# Substitutions in a minibinder against a DUF4391 domain-containing protein

The target was a DUF4391 domain-containing protein from Methanomassiliicoccales.

Target sequence: MSFGLPPSTEVSRQLPKKAIIERFGLSGKERTKFDSTIHRITISNEVSPRTVNIPEGKDVKSIFVLKVELQDEDYDEKVISLLLRLIEQNMVLVLESGARYRPIAFREVLIQGDWTQDLDLHLNGLDMDDVWEDLIKQVGNIVVEEGNDLDSQIAIDEECRKLDSQIEKLRKKMSSEKQPRRKRELYSQLKELESKRASIRIGDDVSCV

Starting binder sequence: MTKSQKQRRLDRAFDATLDALAELNALVSEASGGGNSPEVRAAKRAIKQLKRMATGIYLFVLARIARLPDDPDDPDD

Predicted starting complex, target first:
């Protein structure tokens, strides 16, 4: 399984789920959620100076790609975040459900890509630091605007995403509200959120700008 | 040393490391009388970070072992 990565990076070694549970001492509730969410974990690829002839970075020495076969497409994000917190490595998770894949990474926040039948990751950069940042951008479809770095762009995108979600929920609540006084209160709240959202510079085309 | 022997050696070393960290965590609690001072919380956070680092090393070594040539008549265990 290569996800568009060079064959030289392939590891294709199952990471026993029971070993993770036992060795990390997952509690009853965490264990149950882990078991009910994750079917199988496979170390798919290791990207490093040994496997792809890219110099190590200042901070990044290796990148691992783990394929995570899900029990159900509708998964608990807390379990995915737990897996990312259990291992001190730079990891891209590739969730699998049926014949579809979703890349996941963590950089300040959980970054979840799109479900696709044909995941195609590319290794771009002069060293492993560059390759890692580029992979994060690929996972999240992130465009770093002029004047920003990756971390600031992620923070801006996350704030915009939260505001857009809150605005959408409020619009739906307002459209179904029948009491005129409550509807006016919701409208006032909506305008406040829309004003806050408009004050944030963004590079992406969102429907409300 | 065979691929299988390296794998078993890795597993033993990792298990021993996690056992040692669990013992340290228990001793932090016992030495503190079950208290939860800032010093106790910091010590337990440090132990948790060590577990994450050890698992990262385990993953790294496992990947290296996976690339080794298979043993000539690799036993099932």
């Amino acid at each position: 399984m290569s996800f568009g990565l060079p064959p030289s990076t392939e590891v294709s070694r199952q990471l026993p789920k029971k070993a993770i549970i036992e060795r990390f001492g997952l509690s009853g509730k965490e264990r149950t959620k882990f078991d009910s969410t994750i079917h199988r974990i496979t170390i798919s690829n290791e990207v490093s100076p040994r496997t792809v002839n890219i110099p190590e970075g200042k901070d990044v020495k290796s990148i691992f790609v783990l394929k995570v076969e899900l029990q159900d497409e509708d998964y608990d994000e807390k379990v995915i975040s737990l897996l990312l917190r259990l291992i001190e490595q730079n990891m891209v998770l590739v969730l699998e459900s049926g014949a579809r894949y979703r890349p996941i990474a963590f950089r300040e926040v959980l970054i979840q890509g799109d479900w696709t039948q044909d995941l195609d990751l590319h290794l771009n950069g002069l060293d492993m630091d560059d390759v890692w940042e580029d992979l994060i951008k690929q996972v999240g479809n992130i465009v770093v605007e002029e004047g920003n770095d990756l971390d600031s762009q992620i923070a801006i995108d996350e704030e915009c995403r939260k505001l857009d979600s809150q605005i959408e929920k409020l619009r739906k609540k307002m459209s179904s509200e029948k009491q005129p006084r409550r509807k006016r209160e919701l409208y006032s709240q909506l305008k406040e959120l829309e004003s806050k959202r408009a004050s944030i510079r963004i590079g992406d085309d969102v429907s409300c700008v | 040393m065979t691929k299988s022997q390296k794998q078993r050696r890795l597993d033993r070393a990792f298990d021993a490391t996690l056992d040692a960290l669990a013992e340290l965590n228990a001793l932090v609690s016992e030495a503190s009388g079950g208290g939860n001072s800032p010093e106790v919380r910091a010590a337990k956070r440090a132990i948790k970070q060590l577990k994450r680092m050890a698992t990262g090393i385990y993953l790294f070594v496992l990947a290296r072992i996976a690339r080794l040539p298979d043993d000539p008549d690799d036993p099932d265990d």

All structures and binding outcomes described here were computed, and none rests on an experimental measurement.

## The middle of the second helix

The first variant of the binder, Lys3Glu/Leu18Pro/Gly56Leu, greatly reduced predicted binding. In the starting design, Lys3 and Leu18 of the first helix lay near the target's Arg13 and Arg23, respectively, while Gly56 of the second helix made a backbone hydrogen bond to target Gln89. The variant could not be placed reliably on the target. Proline may have disrupted the helix, or leucine may have crowded a close approach, outweighing any relief of charge repulsion at position 3. The starting sequence remained the working design.

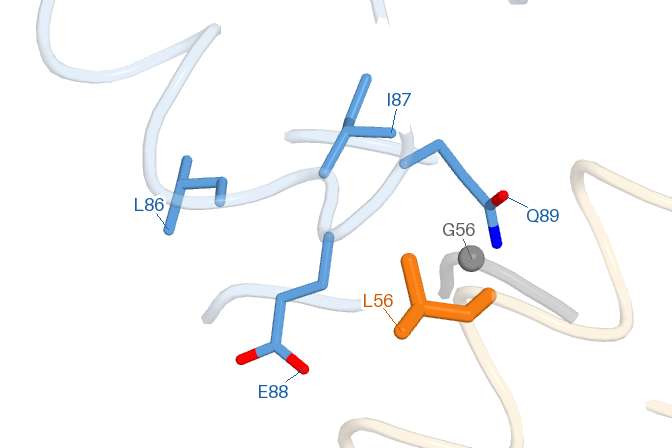
Gly56Leu beside target Ile87, Glu88 and Gln89, with the old side chain in gray, the new one in orange and target residues in blue. Each close-up shows one of several predicted models, with close polar atoms joined by dashes; the description keeps to bonds found in a majority of the models.

Ala63Trp also reduced predicted binding sharply. The small alanine had rested against the target's Val11 and Glu46, and with tryptophan no dependable complex emerged. The indole ring was probably too large for the space available.

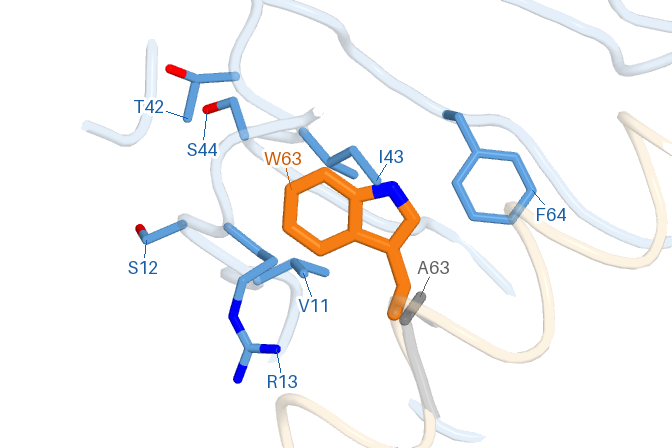
Ala63Trp, laid onto the earlier design's pose, near target Val11, Ile43 and Phe64.

With Tyr58His, predicted binding was essentially unchanged, and the working design kept its tyrosine. That ring had leaned on target Leu15, whereas histidine found no lasting partner. Binder Arg67 also lost its hydrogen bond to the backbone of target Thr9, so neither interaction appeared to be essential.

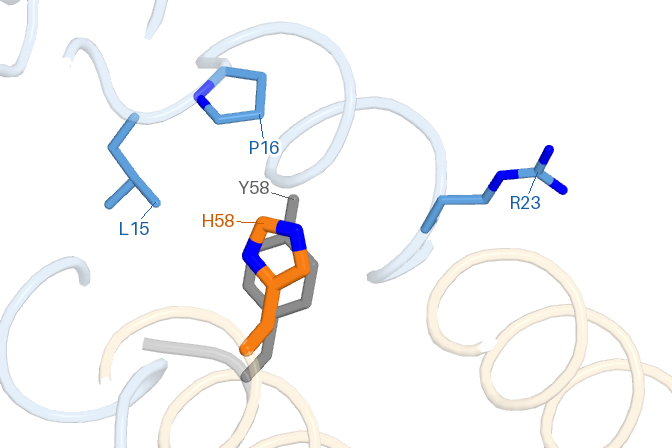
Tyr58His with target Leu15, Pro16 and Arg23.

Leu59Tyr produced a large reduction in predicted binding. Leucine had nestled against the target's Ile43, Phe64 and Gln89, but the variant had no well-defined binding mode. This largely nonpolar site presumably could not accommodate a longer, rigid ring, whose hydroxyl would also have been costly to bury.

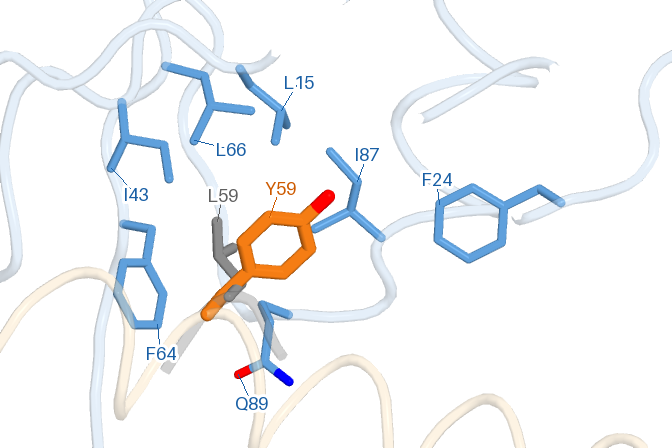
Leu59Tyr among target Ile43, Phe64, Ile87 and Gln89.

Predicted binding was likewise greatly reduced by Arg52Trp/Thr55Tyr/Ala66Trp. Binder Arg52 had formed a salt bridge with target Glu88 and a hydrogen bond to the backbone of target Arg85. Thr55 had touched the target's Phe24 and Ile87, and Ala66 its Arg13. No reliable arrangement was found for the variant. Lost polar bonds and excess bulk were both plausible causes, but the substitutions could not be judged separately.

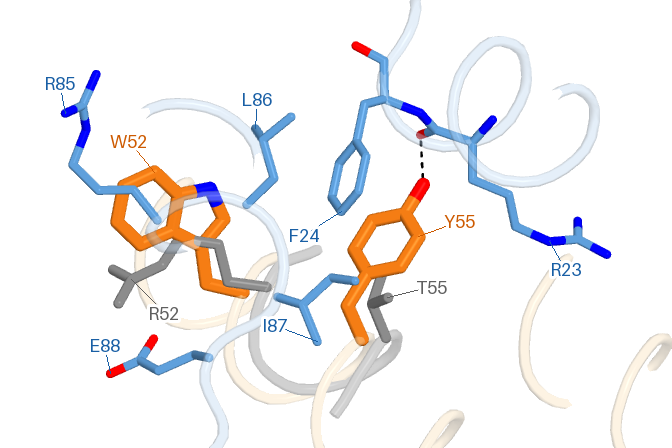
Arg52Trp and Thr55Tyr near target Phe24, Arg85, Ile87 and Glu88.

## The hydrophobic patch and its margins

Thr55Phe improved predicted binding and became the working design. Where threonine had met only the target's Phe24 and Ile87, phenylalanine also reached its Leu15 and Ile20, and binder Leu59 gained contact with target Ile87. The benefit probably came from covering this nonpolar surface more fully. It also showed that position 55 could accept an aromatic ring.

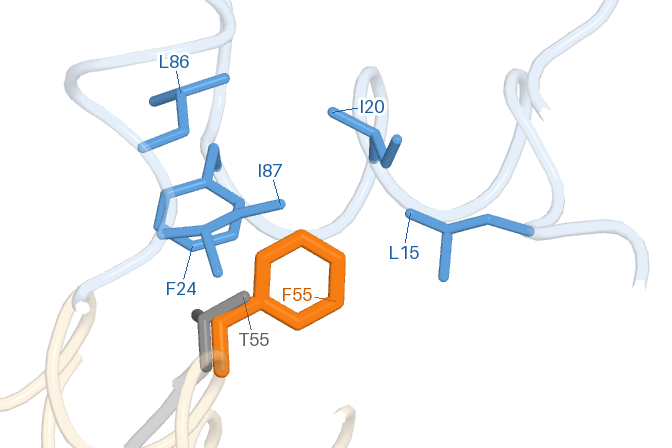
Thr55Phe with target Leu15, Ile20, Phe24 and Ile87.

On this background, Leu59Val/Ala66Asp left predicted binding about the same and was not retained. Valine kept leucine's hydrophobic partners but no longer reached target Gln89. Aspartate, replacing an alanine that only grazed the surface, formed a salt bridge with target Arg13 and a hydrogen bond to the backbone of target Ser12. Nearby, binder Phe60 met target Phe64, while binder Ala63 parted from target Glu46. This variant alone could not distinguish neutral substitutions from opposing ones.

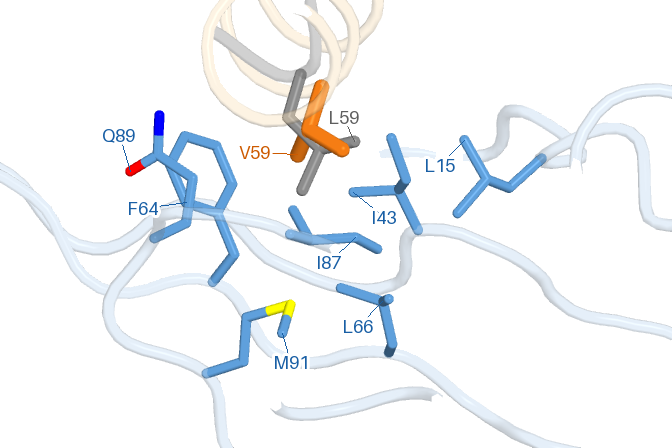
Leu59Val among target Leu15, Ile43, Phe64, Ile87 and Gln89.

Arg52Val/Leu59Phe/Ala63Ile reduced predicted binding. Val52 touched target Arg23 in place of Arg85 and Leu86, Phe59 lost the target's Leu15 and Ile87, and Ile63 reached its Ile43 and Phe64. Contacts along the first helix changed as well, including loss of the salt bridge from binder Asp15 to target Arg23. Such scattered changes suggested that the binder had shifted, perhaps through added bulk at positions 59 and 63 together with removal of the arginine.

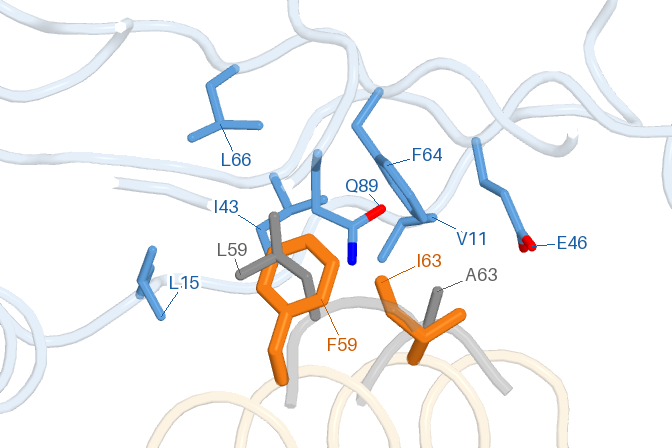
Leu59Phe and Ala63Ile near target Val11, Ile43, Glu46 and Phe64.

No clear change in predicted binding followed Leu18Phe/Lys51Arg/Leu59Ile, which was set aside. Phe18 added target Phe24 to the existing contact with target Arg23, and Arg51 lay against Phe24 as lysine had. Ile59 preserved the hydrophobic contacts of leucine while losing target Gln89. Each substitution conserved nonpolar character or charge, which may explain the tolerance.

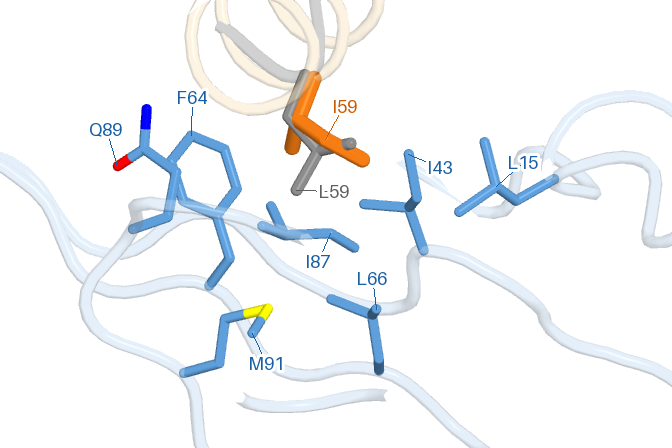
Leu59Ile among target Leu15, Ile43, Phe64 and Ile87.

In the Leu18His/Arg52Leu/Ile57Thr variant, predicted binding was severely reduced. Leu18 had adjoined target Arg23, and Arg52 had lain along the target's Arg85 and Leu86, whereas Ile57 had no persistent contact with the target. The modelled complex was too uncertain to interpret. Losing the arginine may have mattered, and threonine at position 57 could have weakened the binder's own helix, but neither effect was isolated.

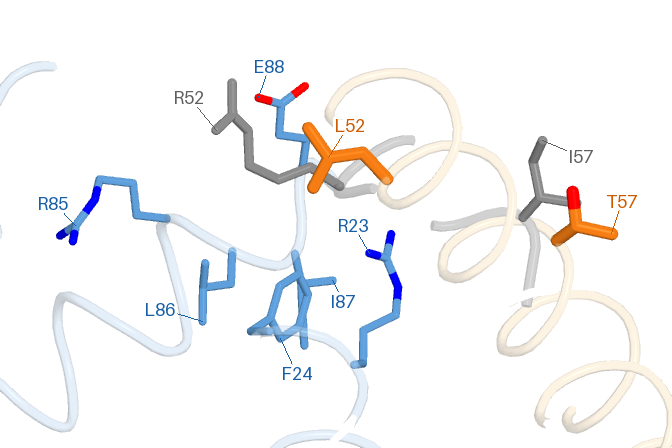
Arg52Leu and Ile57Thr with target Arg85, Leu86 and Glu88.

Taken alone, Ala66Asp reduced predicted binding. Aspartate again bonded to the target's Arg13 and the backbone of its Ser12, while binder Phe55 exchanged target Leu15 for Leu86. These contacts did not readily explain the result, although a new salt bridge need not repay the cost of stripping water from its charges. Since the same substitution had been neutral alongside Leu59Val, valine appeared to have offset a penalty from aspartate.

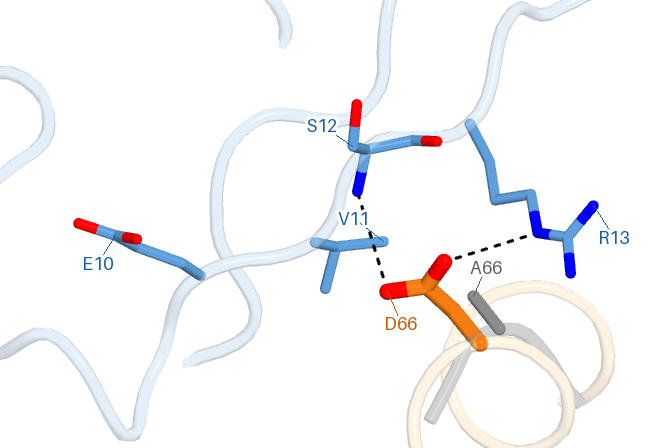
Ala66Asp beside target Val11, Ser12 and Arg13.

Predicted binding was improved by Asp15Val/Phe55Ser/Leu59Val, and all three substitutions entered the working design. Val15 retained contact with target Arg23 without the salt bridge, Ser55 touched only target Ile87, and Val59 sat against the target's Ile43, Phe64 and Gln89. Elsewhere, binder Phe14 and Leu18 reached target Pro16 and Phe24, respectively, and binder Gln49 formed a hydrogen bond to target Glu88. Smaller side chains may have let the helices settle differently, compensating for the lost ring. The earlier comparison pointed to Val59 as a contributor, although its share here remained unknown.

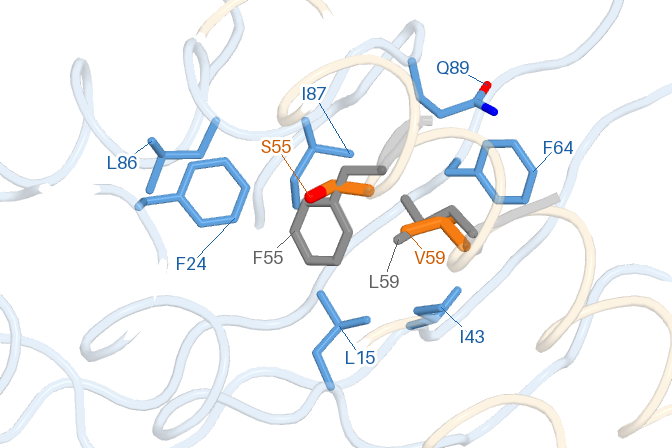
Leu59Val and Phe55Ser near target Phe24, Ile43, Phe64 and Ile87.

## The target's loops around Glu88 and Val11

Gly56Ser reduced predicted binding relative to this new working design. Serine kept the backbone hydrogen bond to target Gln89 and added bonds to that residue and to the backbone of target Glu88. However, binder Val59 exchanged target Gln89 for Ile87, and binder Leu62 lost target Ile43. Even a small side chain here may have displaced the helix enough to outweigh the added hydrogen bonds.

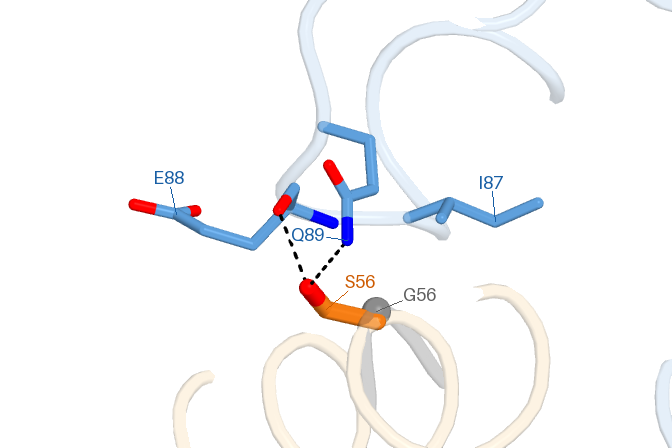
Gly56Ser beside target Ile87, Glu88 and Gln89.

A reduction in predicted binding also followed Arg52Phe. The ring rested on the target's Phe24 and Leu86, and the hydrogen bond between the main chains at target Glu88 survived. Lost were arginine's salt bridge to Glu88 and its hydrogen bond to the backbone of target Arg85. Nonpolar contact thus seemed a poor replacement for a long, charged side chain that could both lie along this stretch and bond to it.

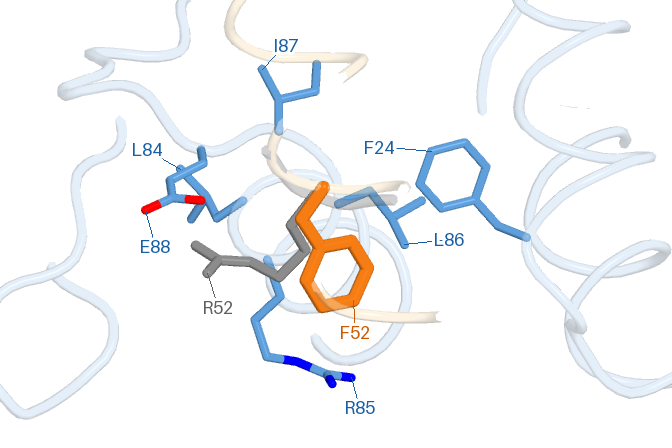
Arg52Phe with target Phe24, Arg85, Leu86 and Glu88.

Farther along the second helix, Arg67His left predicted binding effectively unchanged and was not carried forward. Arginine had paired with target Glu46 and bonded to the backbone of target Ser8 and Thr9. Histidine instead lay against target Glu10 and bonded to its backbone, while binder Val15 lost touch with target Arg23. This edge of the interface apparently accepted alternative polar arrangements.

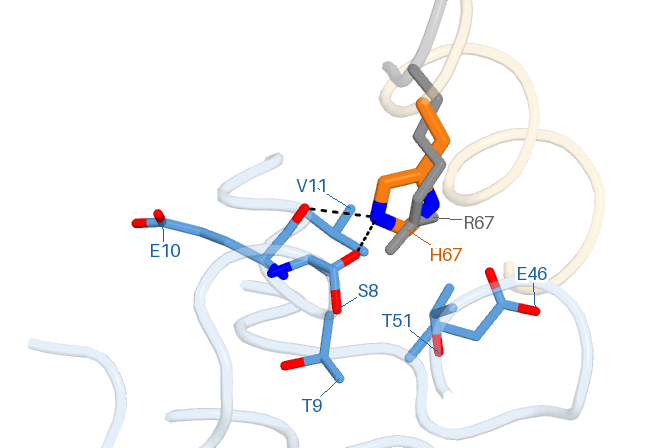
Arg67His near target Ser8, Thr9, Glu10 and Glu46.

Phe14Tyr/Ala63Leu greatly reduced predicted binding. Phe14 had contacted target Pro16, and Ala63 target Val11, but the variant yielded no trustworthy placement. Crowding at position 63 would agree with the earlier tryptophan and isoleucine variants, although an effect of the new hydroxyl at position 14 could not be excluded.

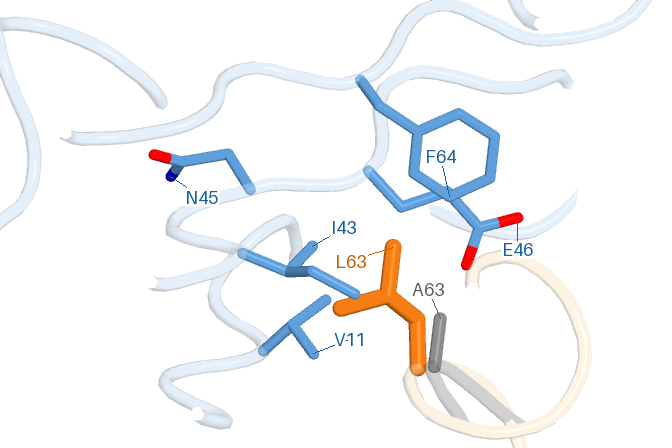
Ala63Leu, laid onto the earlier design's pose, near target Val11, Ile43, Glu46 and Phe64.

With Met53Lys/Ser55Thr, predicted binding improved, and the variant became the working design. Methionine had only brushed target Glu88, whereas lysine lay against it and formed a salt bridge alongside that of binder Arg52. Threonine met target Ile87 as serine had, but with an extra methyl group. In the first helix, Phe14 gained target Ile20, Asp19 took over from Val15 against target Arg23, and Leu18 lost target Phe24. Charge pairing and a snugger fit at position 55 could each have contributed, since neither substitution was examined alone.

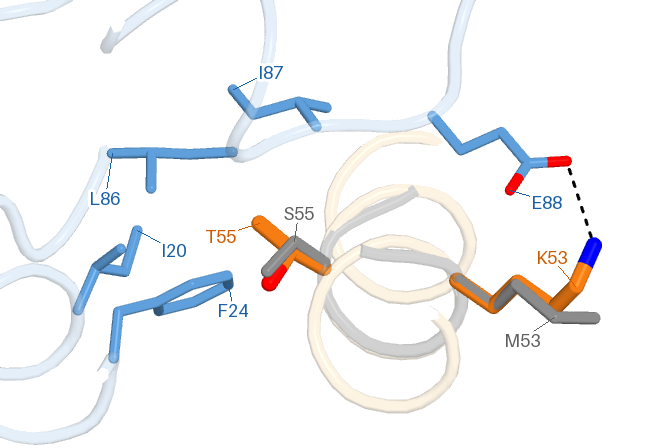
Ser55Thr and Met53Lys near target Phe24, Ile87 and Glu88.

## The interface as a whole

The Met53Lys/Ser55Thr variant was the best of the series, with a confidently modelled interface and greatly improved predicted binding over the starting design. It differed from the start by Asp15Val/Met53Lys/Leu59Val, position 55 having returned to threonine.

Final binder sequence: MTKSQKQRRLDRAFVATLDALAELNALVSEASGGGNSPEVRAAKRAIKQLKRKATGIYVFVLARIARLPDDPDDPDD

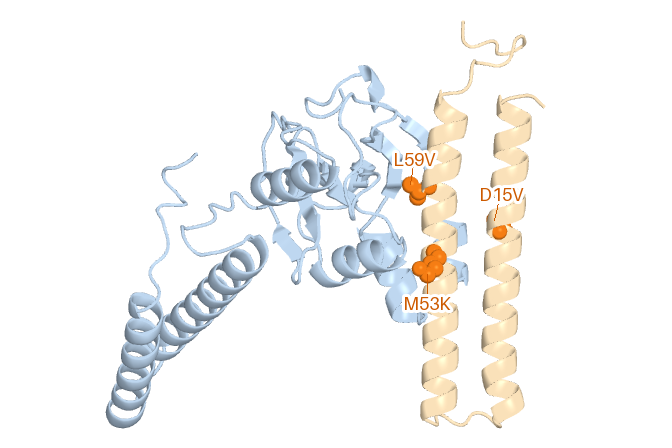
The whole final complex, with the target in pale blue, the binder in pale orange and side chains that differ from the start as orange spheres.

The predictions favored an interface carried mainly by the binder's second helix, with compact residues at its center. Position 59 suited an aliphatic side chain, apparently valine most of all, against the target's Ile43 and Phe64. Glycine was preferred at position 56, beside target Gln89, and alanine at position 63, against target Val11. Positive charge was favored opposite target Glu88, most clearly as Arg52 and possibly also as Lys53.

Position 55, over target Ile87, was more accommodating: phenylalanine helped when leucine occupied position 59, yet the best design paired threonine with Val59. Positions 58 and 67 tolerated histidine. From the first helix, Phe14 covered the target's Pro16 and Ile20, while Leu18 and Asp19 met its Arg23.

The predictions disfavored enlarging positions 56 or 63, placing an aromatic ring at 59, replacing Arg52 with a nonpolar residue, and introducing aspartate at 66. Added hydrogen bonds and salt bridges were no guarantee of better predicted binding, which seemed to depend first on a close fit of the second helix against the target.